A loop tyrosine, next to a proline and flanked by cysteines in the sequence, is the most distinctive residue of this site on the zinc finger CHCC-type domain-containing protein from Alphaproteobacteria. The binder is a nanobody, and both chains are numbered sequentially, without an antibody numbering scheme. All structures and binding effects here are predictions rather than measurements, and they may be mistaken.

Target sequence, possibly a single domain of the protein: MLECTSLYQNNKGETLEKLPKITNDEGKKRIVISYKKFNCLGASPPHDHPHIYLDMGEKEDIICPYCGTNFEYKA

Starting nanobody: QVQLVESGGRLVQTGGSLRLSCAASGDTRYIESTGWFRQAPGKEREFVAAIDHYDDRPYYADSVAGRFTISRDNAKNTVALQMNSLKPEDTAIYYCAAVSTYYGRPSEFYWGQGTQVTVSS

Structure prediction before any mutation:
């Protein structure tokens, strides 16, 4: 199940754009998303990995180092 | 920069136990989680276990849950993986990895060099 949030918050508690939280409960090799900044959880708790903030930057994809999911950007 | 050094890998018998250690050095202030991955010959690297540095919550892959225990010693900047009831399919190079996240920036991932664990039948 994929989750999306509207505002980003940093680790100091300041309100920024909330980043989407993404899970890959189905174990897909690749997930296509419409944004480049997000948190990967791996799977829904309690099967998650430590949450990690990923940012594709100028690239069109990124691989989560914990779960190996390849996230690809398409607008 | 963070440097990670694994230790403790060796040959053990099926059913045996082994404890791996991962020592972190360098700028360790922003490490948020530390974990272990393994890679057997001809296979992709797979997640084994991780521990959150904020609340010490452990995470385990299903294949090792109940057999492996991850723990952290904050004073020594070390993370240990206690591996019990070892099976031949646990044979792999075990890598320590750490996630460092500084305010407002994407997470950075650091890897150790790996330590070989071999479980004989």
């Amino acid at each position: 199940m994929l989750e999306c949030t509207s505002l980003y918050q940093n680790n100091k508690g300041e309100t920024l754009e909330k980043l989407p939280k993404i899970t890959n409960d189905e174990g897909k090799k690749r997930i296509v998303i419409s944004y480049k900044k997000f948190n990967c959880l791996g799977a829904s708790p309690p099967h998650d990995h430590p949450h990690i903030y990923l940012d594709m930057g100028e690239k069109e994809d990124i691989i989560c180092p914990y779960c190996g999911t390849n996230f690809e950007y398409k607008a | 920069q963070v440097q990670l050094v694994e230790s403790g890998g060796r040959l053990v018998q099926t059913g045996g136990s082994l404890r791996l250690s991962c020592a972190a050095s360098g700028d360790t202030r922003y490490i948020e989680s530390t974990g272990w991955f393994r890679q057997a010959p001809g296979k992709e690297r797979e997640f084994v276990a991780a521990i959150d540095h904020y609340d010490d919550r452990p995470y385990y892959a299903d294949s090792v849950a109940g057999r492996f225990t991850i723990s952290r010693d904050n004073a020594k900047n070390t993370v240990a993986l206690q591996m019990n009831s070892l099976k031949p399919e646990d044979t792999a190079i075990y890598y320590c990895a750490a996630v460092s996240t500084y305010y407002g920036r994407p997470s950075e991932f650091y890897w150790g060099q790996g330590t070989q664990v071999t479980v004989s039948s």

That tyrosine is the target's Y66. At the start, the binder's F37, F47, V99 and F109 gather around it, and S33 forms a hydrogen bond with it. The binder's CDR2 covers a target loop containing D48, H49 and P50, while CDR3 lies along the strand containing I52 and Y53. Each mutant is built on the best design so far and compared with it.

## Mutant 1: R57W

Predicted affinity decreases with R57W in CDR2. The arginine forms a salt bridge with the target's D48, and with tryptophan the complex can no longer be placed reliably. A bulky, neutral ring cannot supply that charge pairing, which probably explains the loss. R57 stays.

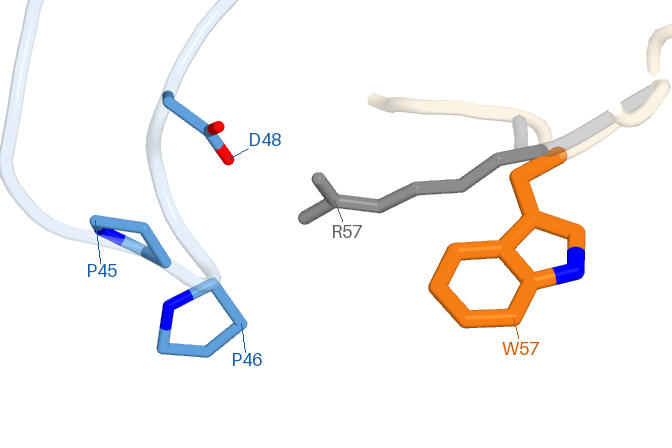
R57W laid onto the earlier design's pose near target P45, P46 and D48, with the old side chain gray, the new one orange and target residues blue. These views use one predicted model apiece and draw its polar contacts as dashes; the text goes by what most predictions agree on, which may be fewer bonds.

## Mutant 2: Y103N

Y103N, in CDR3, makes the modelled interaction stronger. The tyrosine rests against the target's N10, K12 and E14, whereas asparagine only grazes N10. Less contact does not itself explain a gain, but this polar, charged patch may be a poor setting for an aromatic ring. N103 is carried forward.

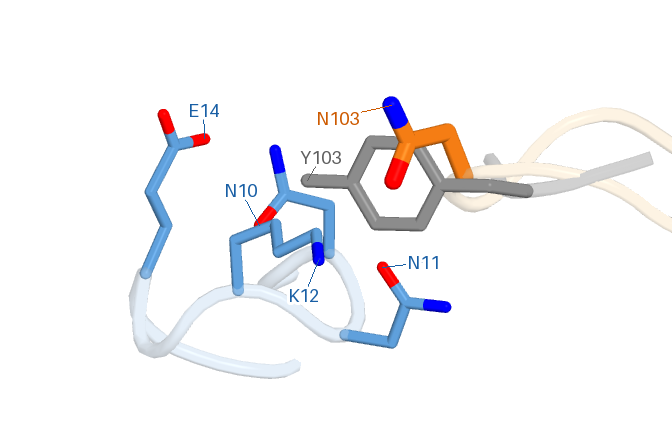
Y103N beside target N10, N11, K12 and E14.

## Mutant 3: A50M

With A50M in CDR2, predicted affinity is about the same. Alanine touches the target's P50, and the longer methionine reaches Y66 as well, but the binder's S33 loses its hydrogen bond to Y66. The added packing and the lost bond may cancel, and alanine is retained.

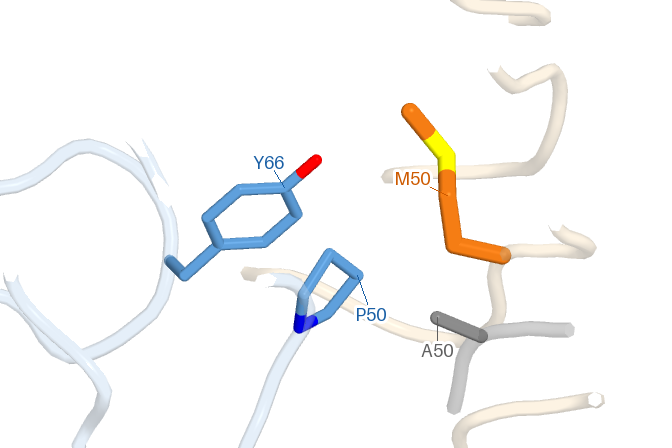
A50M beside target P50 and Y66.

## Mutant 4: A50F, Y59L, S107A

Combining A50F and Y59L in CDR2 with S107A in CDR3 makes the modelled interaction far weaker. No dependable pose emerges. Phenylalanine might crowd the target's P50, leucine lacks the flat ring that covers D48 through P50, and alanine lacks the hydroxyl that bonds to the backbone of Y53. The blame cannot be assigned to any one mutation, and all are dropped.

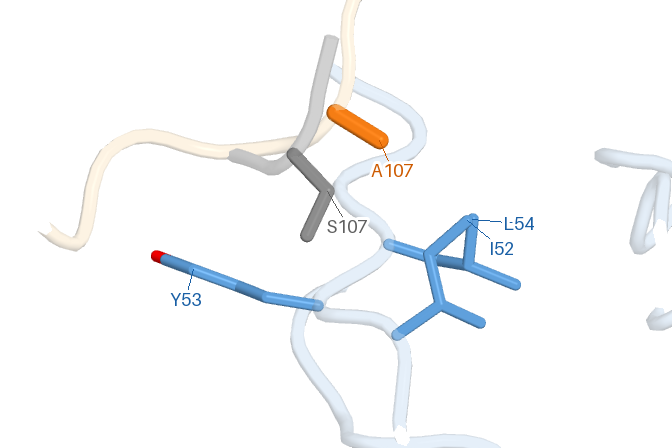
S107A beside target I52, Y53 and L54.

## Mutant 5: F109L

The CDR3 mutation F109L decreases predicted affinity. Phenylalanine spans the target's I52, P65 and Y66, while leucine reaches only P65. The binder's S33 picks up contact with P50, and V99 with I52, but these evidently do not compensate. Leucine seems to lack the reach for this hydrophobic patch, so F109 remains.

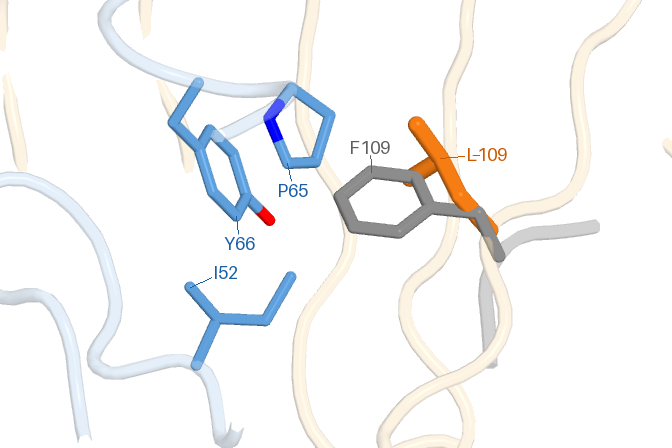
F109L beside target I52, P65 and Y66.

## Mutant 6: Y59S

Predicted affinity falls sharply when CDR2 carries Y59S. The tyrosine lies across the target's D48, H49 and P50, and the serine version has no trustworthy pose. Serine keeps a hydroxyl but offers very little surface, suggesting that the broad ring is what holds this loop. Y59 is kept.

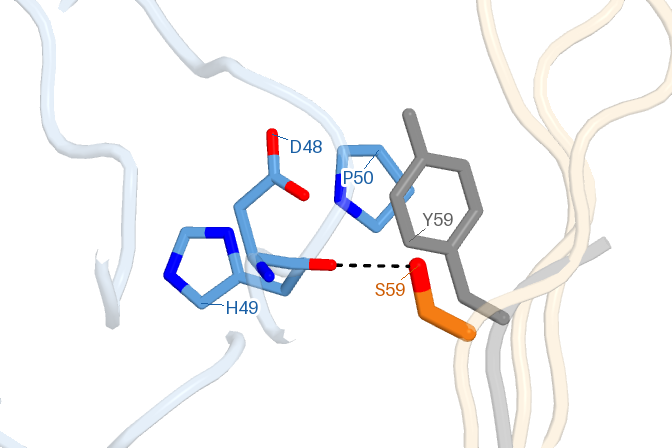
Y59S beside target D48, H49 and P50.

## Mutant 7: E32Q

E32Q in CDR1 leaves the modelled interaction essentially unchanged. Glutamate only brushes the target's H51, while glutamine, whose amide can donate a hydrogen bond, makes one to the H51 backbone. The new bond may be worth little more than the bonds to water it replaces. The mutation is not adopted.

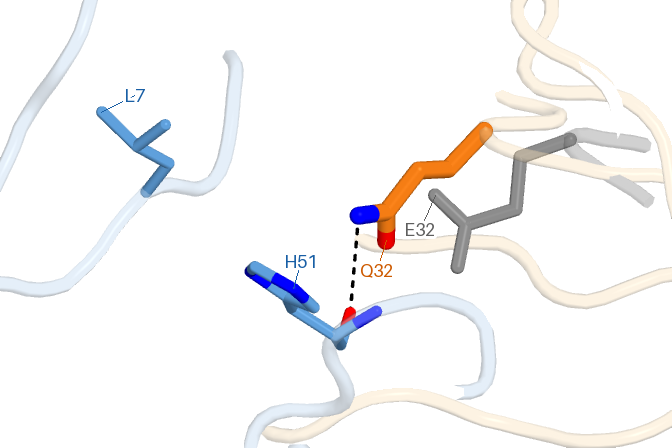
E32Q beside target L7 and H51.

## Mutant 8: S33G

The modelled interaction gets much weaker with S33G in CDR1. Serine hydrogen-bonds to the target's Y66, and with glycine the binding arrangement becomes uncertain. Because mutant 3 loses that bond at no net cost, the bond may not be the whole explanation: glycine could also leave a gap or loosen the binder's backbone. Serine stays.

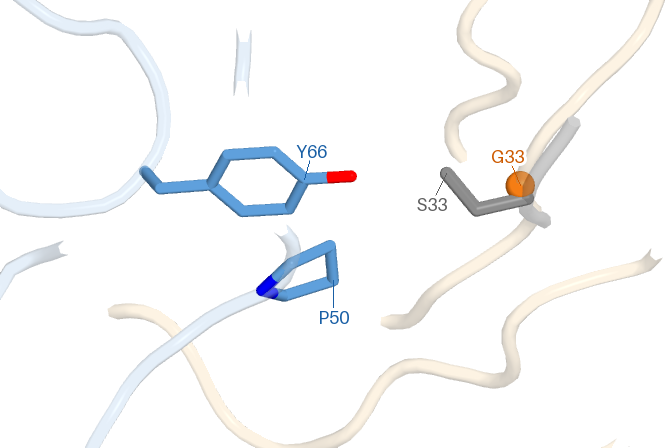
S33G beside target P50 and Y66.

## Mutant 9: N103H

Making N103H in CDR3 lowers predicted affinity. Asparagine's light touch on the target's N10 gives way to no lasting contact, although the binder's S33 gains contact with P50 and V99 with I52. These shifts do not readily explain the decrease. Both tyrosine and histidine fare worse than asparagine, hinting that a small amide suits this position better than a ring, and N103 is retained.

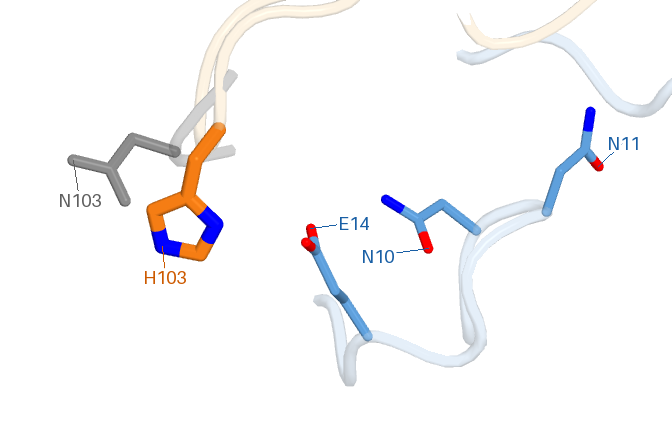
N103H beside target N10, N11 and E14.

## Mutant 10: E32D, V99N, G104F

Together, E32D in CDR1 and V99N and G104F in CDR3 increase predicted affinity. Residue 32 trades a marginal contact with the target's H51 for one with N11. Valine at 99 touches Y66, while asparagine meets I52 too. Glycine at 104 only skims Y53, whereas phenylalanine settles against T15 and L16, and the binder's S33 gains contact with P50.

Broader packing may account for the gain, but this mutant cannot show which mutation matters. All three enter the best design so far.

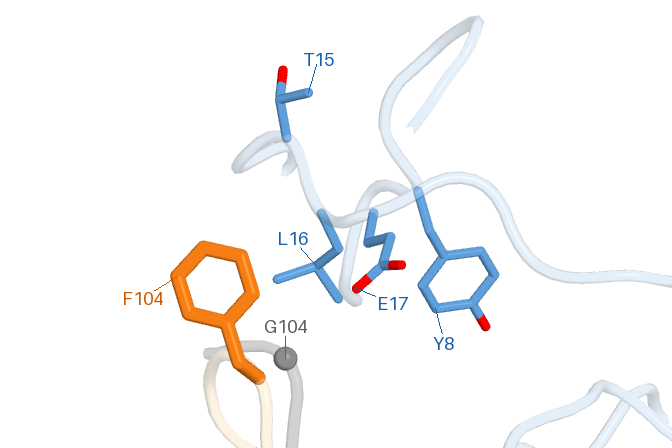
G104F beside target Y8, T15, L16 and E17.

## Mutant 11: F109M

The modelled interaction gets stronger with F109M in CDR3. Like phenylalanine, methionine contacts the target's I52, P65 and Y66, and the binder's N99 now hydrogen-bonds to the backbone of H51. A long, flexible side chain may cover the patch that leucine only partly reached while letting its neighbors settle. M109 is carried forward.

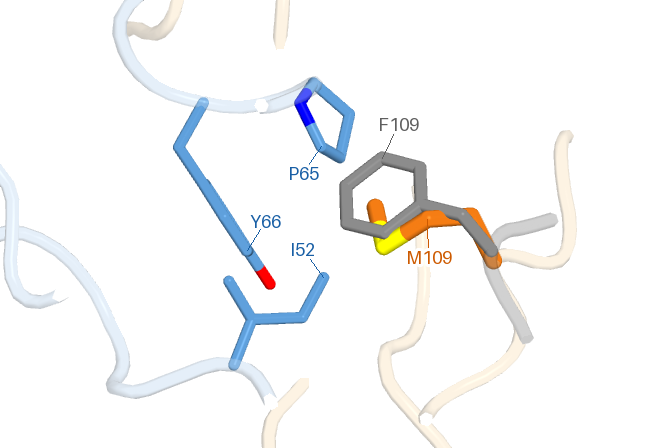
F109M beside target I52, P65 and Y66.

## Mutant 12: F104G

Reverting CDR3 with F104G has little effect on predicted affinity. In the best design so far, the phenylalanine lies against the target's Y8, while glycine makes only faint contact with L16 and Y53. The ring therefore seems dispensable here, and the gain in mutant 10 may owe more to the other mutations. With no advantage to reverting, F104 stays.

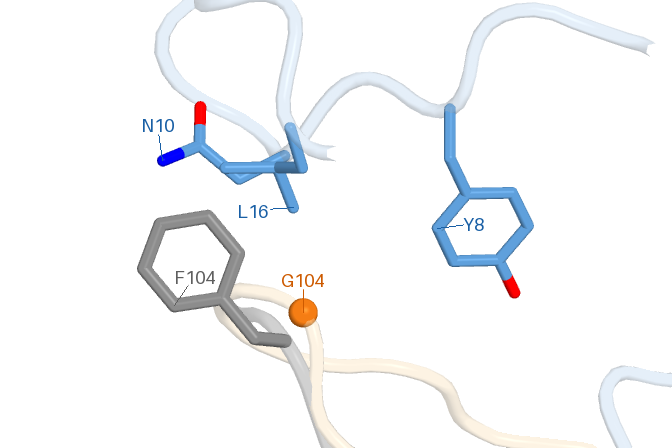
F104G beside target Y8, N10 and L16.

## Mutant 13: S107G

S107G in CDR3 weakens the modelled interaction. Serine sits against the target's I52 and Y53 and bonds to the Y53 backbone through both its own backbone and its side chain. With glycine these bonds disappear, the pose shifts, and only glancing contacts with I52, Y53, L54 and P65 are left.

The binder's N99 switches its hydrogen bond from H51 to Y66, and M109 loses I52. New contacts from T101 to the target's Y53 and from P106 to L54 do not make up the difference. Serine probably holds CDR3 in register with the strand, and it is kept.

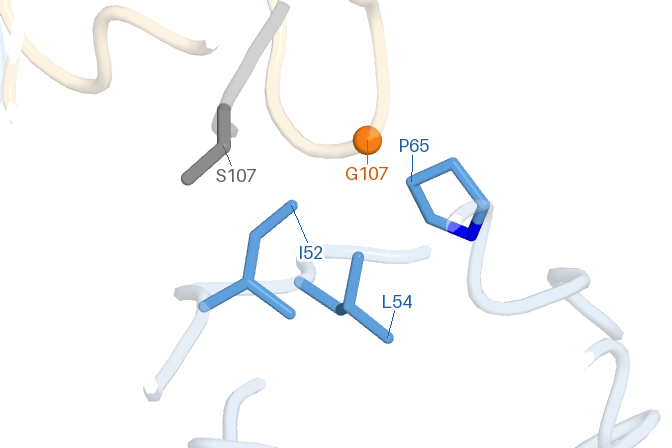
S107G beside target I52, L54 and P65, with the old binder laid onto the new pose.

## Mutant 14: R105Y

Predicted affinity holds steady with R105Y in CDR3. Arginine and tyrosine both sit at the fringe of the target's Y53, so neither the charge nor the ring appears to contribute much. The design keeps R105.

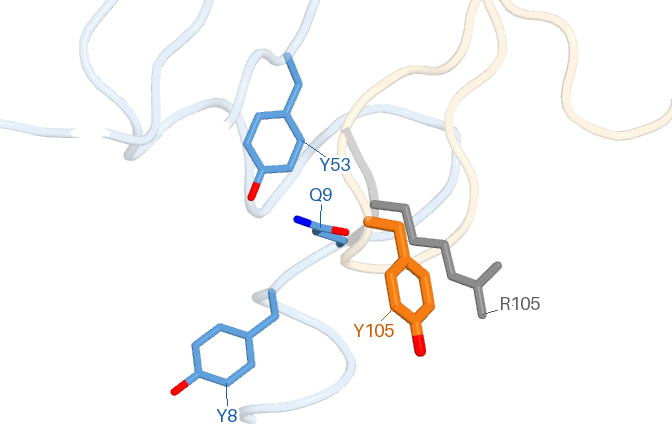
R105Y beside target Y8, Q9 and Y53.

## Mutant 15: S33T

With S33T in CDR1, predicted affinity decreases. Threonine preserves serine's contact with the target's P50 but not its hydrogen bond to Y66, and the binder's N99 loses its bond to the H51 backbone. The extra methyl group may turn the hydroxyl away and disturb nearby residues. Serine, preferred over both glycine and threonine, remains.

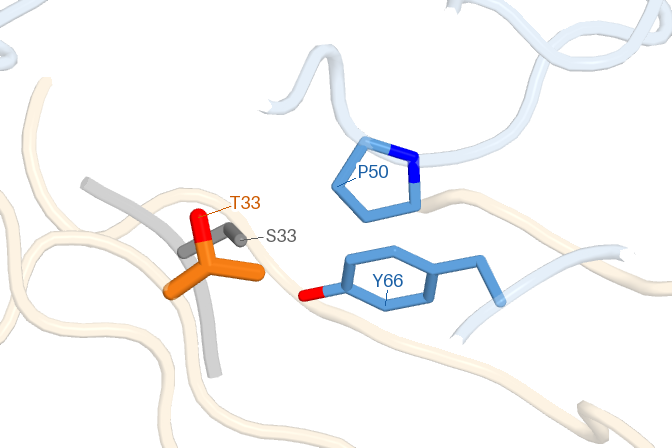
S33T beside target P50 and Y66.

## Mutant 16: R105H

The modelled interaction is about as strong with R105H in CDR3 as without it. Histidine, like arginine, scarcely reaches the target's Y53. Along with the tyrosine result, this suggests a tolerant position at the edge of the interface. The mutation is not carried forward.

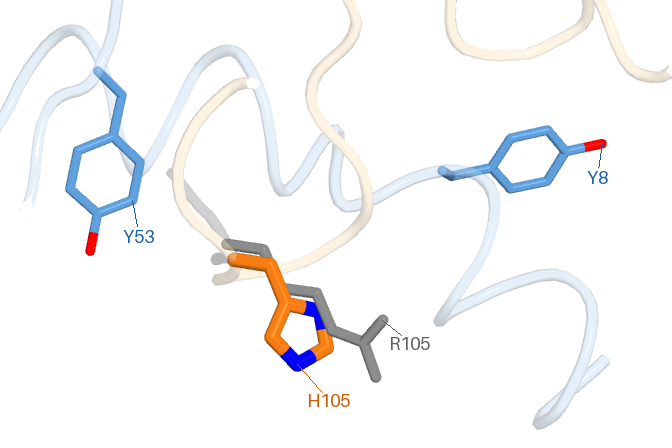
R105H beside target Y8 and Y53.

## Mutant 17: T101S, F104Y, M109F

Predicted affinity decreases greatly when T101S, F104Y and M109F are combined in CDR3. Residue 101 has no stable target contact before or after. Residue 104 moves from the target's Y8 to T15 and L16, adding a hydrogen bond to the T15 backbone, and residue 109 still meets I52, P65 and Y66.

The contacts do not explain so large a drop. Undoing the favorable F109M may contribute, but its share cannot be separated, and none of these mutations is kept.

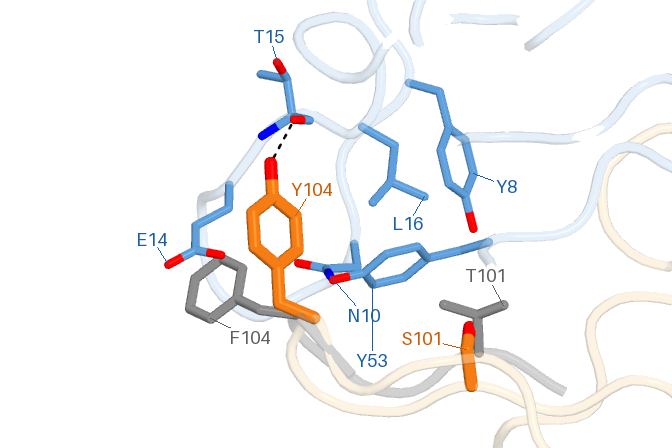
F104Y and T101S with target Y8, N10, E14, T15, L16 and Y53.

## Mutant 18: Y59H, N99D, S107R

Y59H in CDR2, with N99D and S107R in CDR3, gives a far weaker modelled interaction. Histidine keeps tyrosine's contacts with the target's H49 and P50 and hydrogen-bonds to the D48 backbone. Aspartate at 99 gives up the H51 backbone bond, instead touching and bonding to Y66. Arginine at 107 loses serine's hold on I52 and Y53, and the binder's M109 loses I52.

Losing the strand pairing is a plausible cause, consistent with S107G, although the mutations are not tested separately. All are discarded.

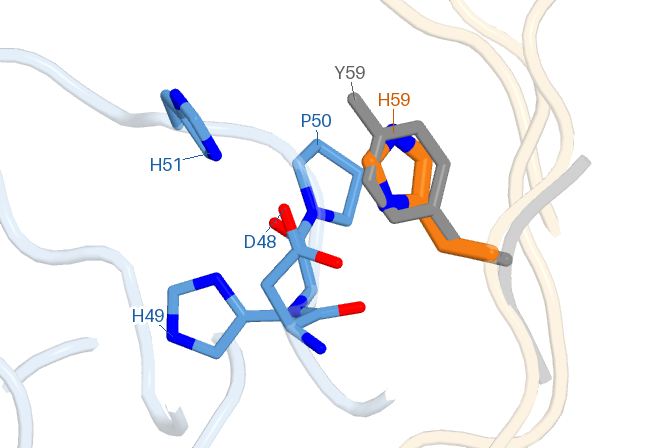
Y59H beside target D48, H49, P50 and H51.

## The final design

The best design overall is mutant 11, which carries E32D, V99N, Y103N, G104F and F109M. Its predicted affinity is far higher than that of the starting nanobody, and its interface is modelled with confidence.

Final sequence: QVQLVESGGRLVQTGGSLRLSCAASGDTRYIDSTGWFRQAPGKEREFVAAIDHYDDRPYYADSVAGRFTISRDNAKNTVALQMNSLKPEDTAIYYCAANSTYNFRPSEMYWGQGTQVTVSS

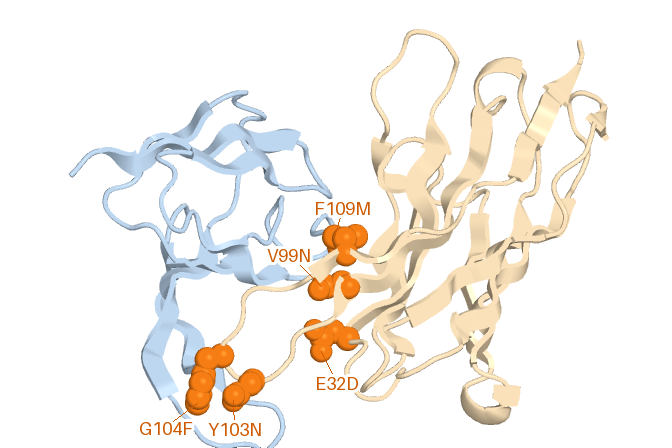
The final complex, with the target pale blue, the binder pale orange and side chains that differ from the start as orange spheres.

## What this target wants

Around the target's I52, P65 and Y66, the predictions favor hydrophobic cover with enough reach: methionine at binder position 109, supported by the framework's F37 and F47 against Y66. Small hydroxyl side chains are preferred at 33, bonding to Y66, and at 107, pairing with the Y53 backbone. N99 adds a bond to the H51 backbone, though its own contribution is never isolated.

On the target loop from H47 to P50, the predictions favor arginine at binder position 57 for the D48 salt bridge and a broad tyrosine ring at 59. Alanine suffices at 50, and the framework's D62 bonds to H47 in the final model. Asparagine is preferred at 103, while 32, 104 and 105 appear more forgiving.

The predictions argue against glycine at 33 or 107, threonine at 33, tryptophan at 57, serine at 59, leucine at 109 and the rings tried at 103. Added contacts alone are a poor guide, and the favored designs preserve the hold on Y66, the D48 loop and the Y53 strand together.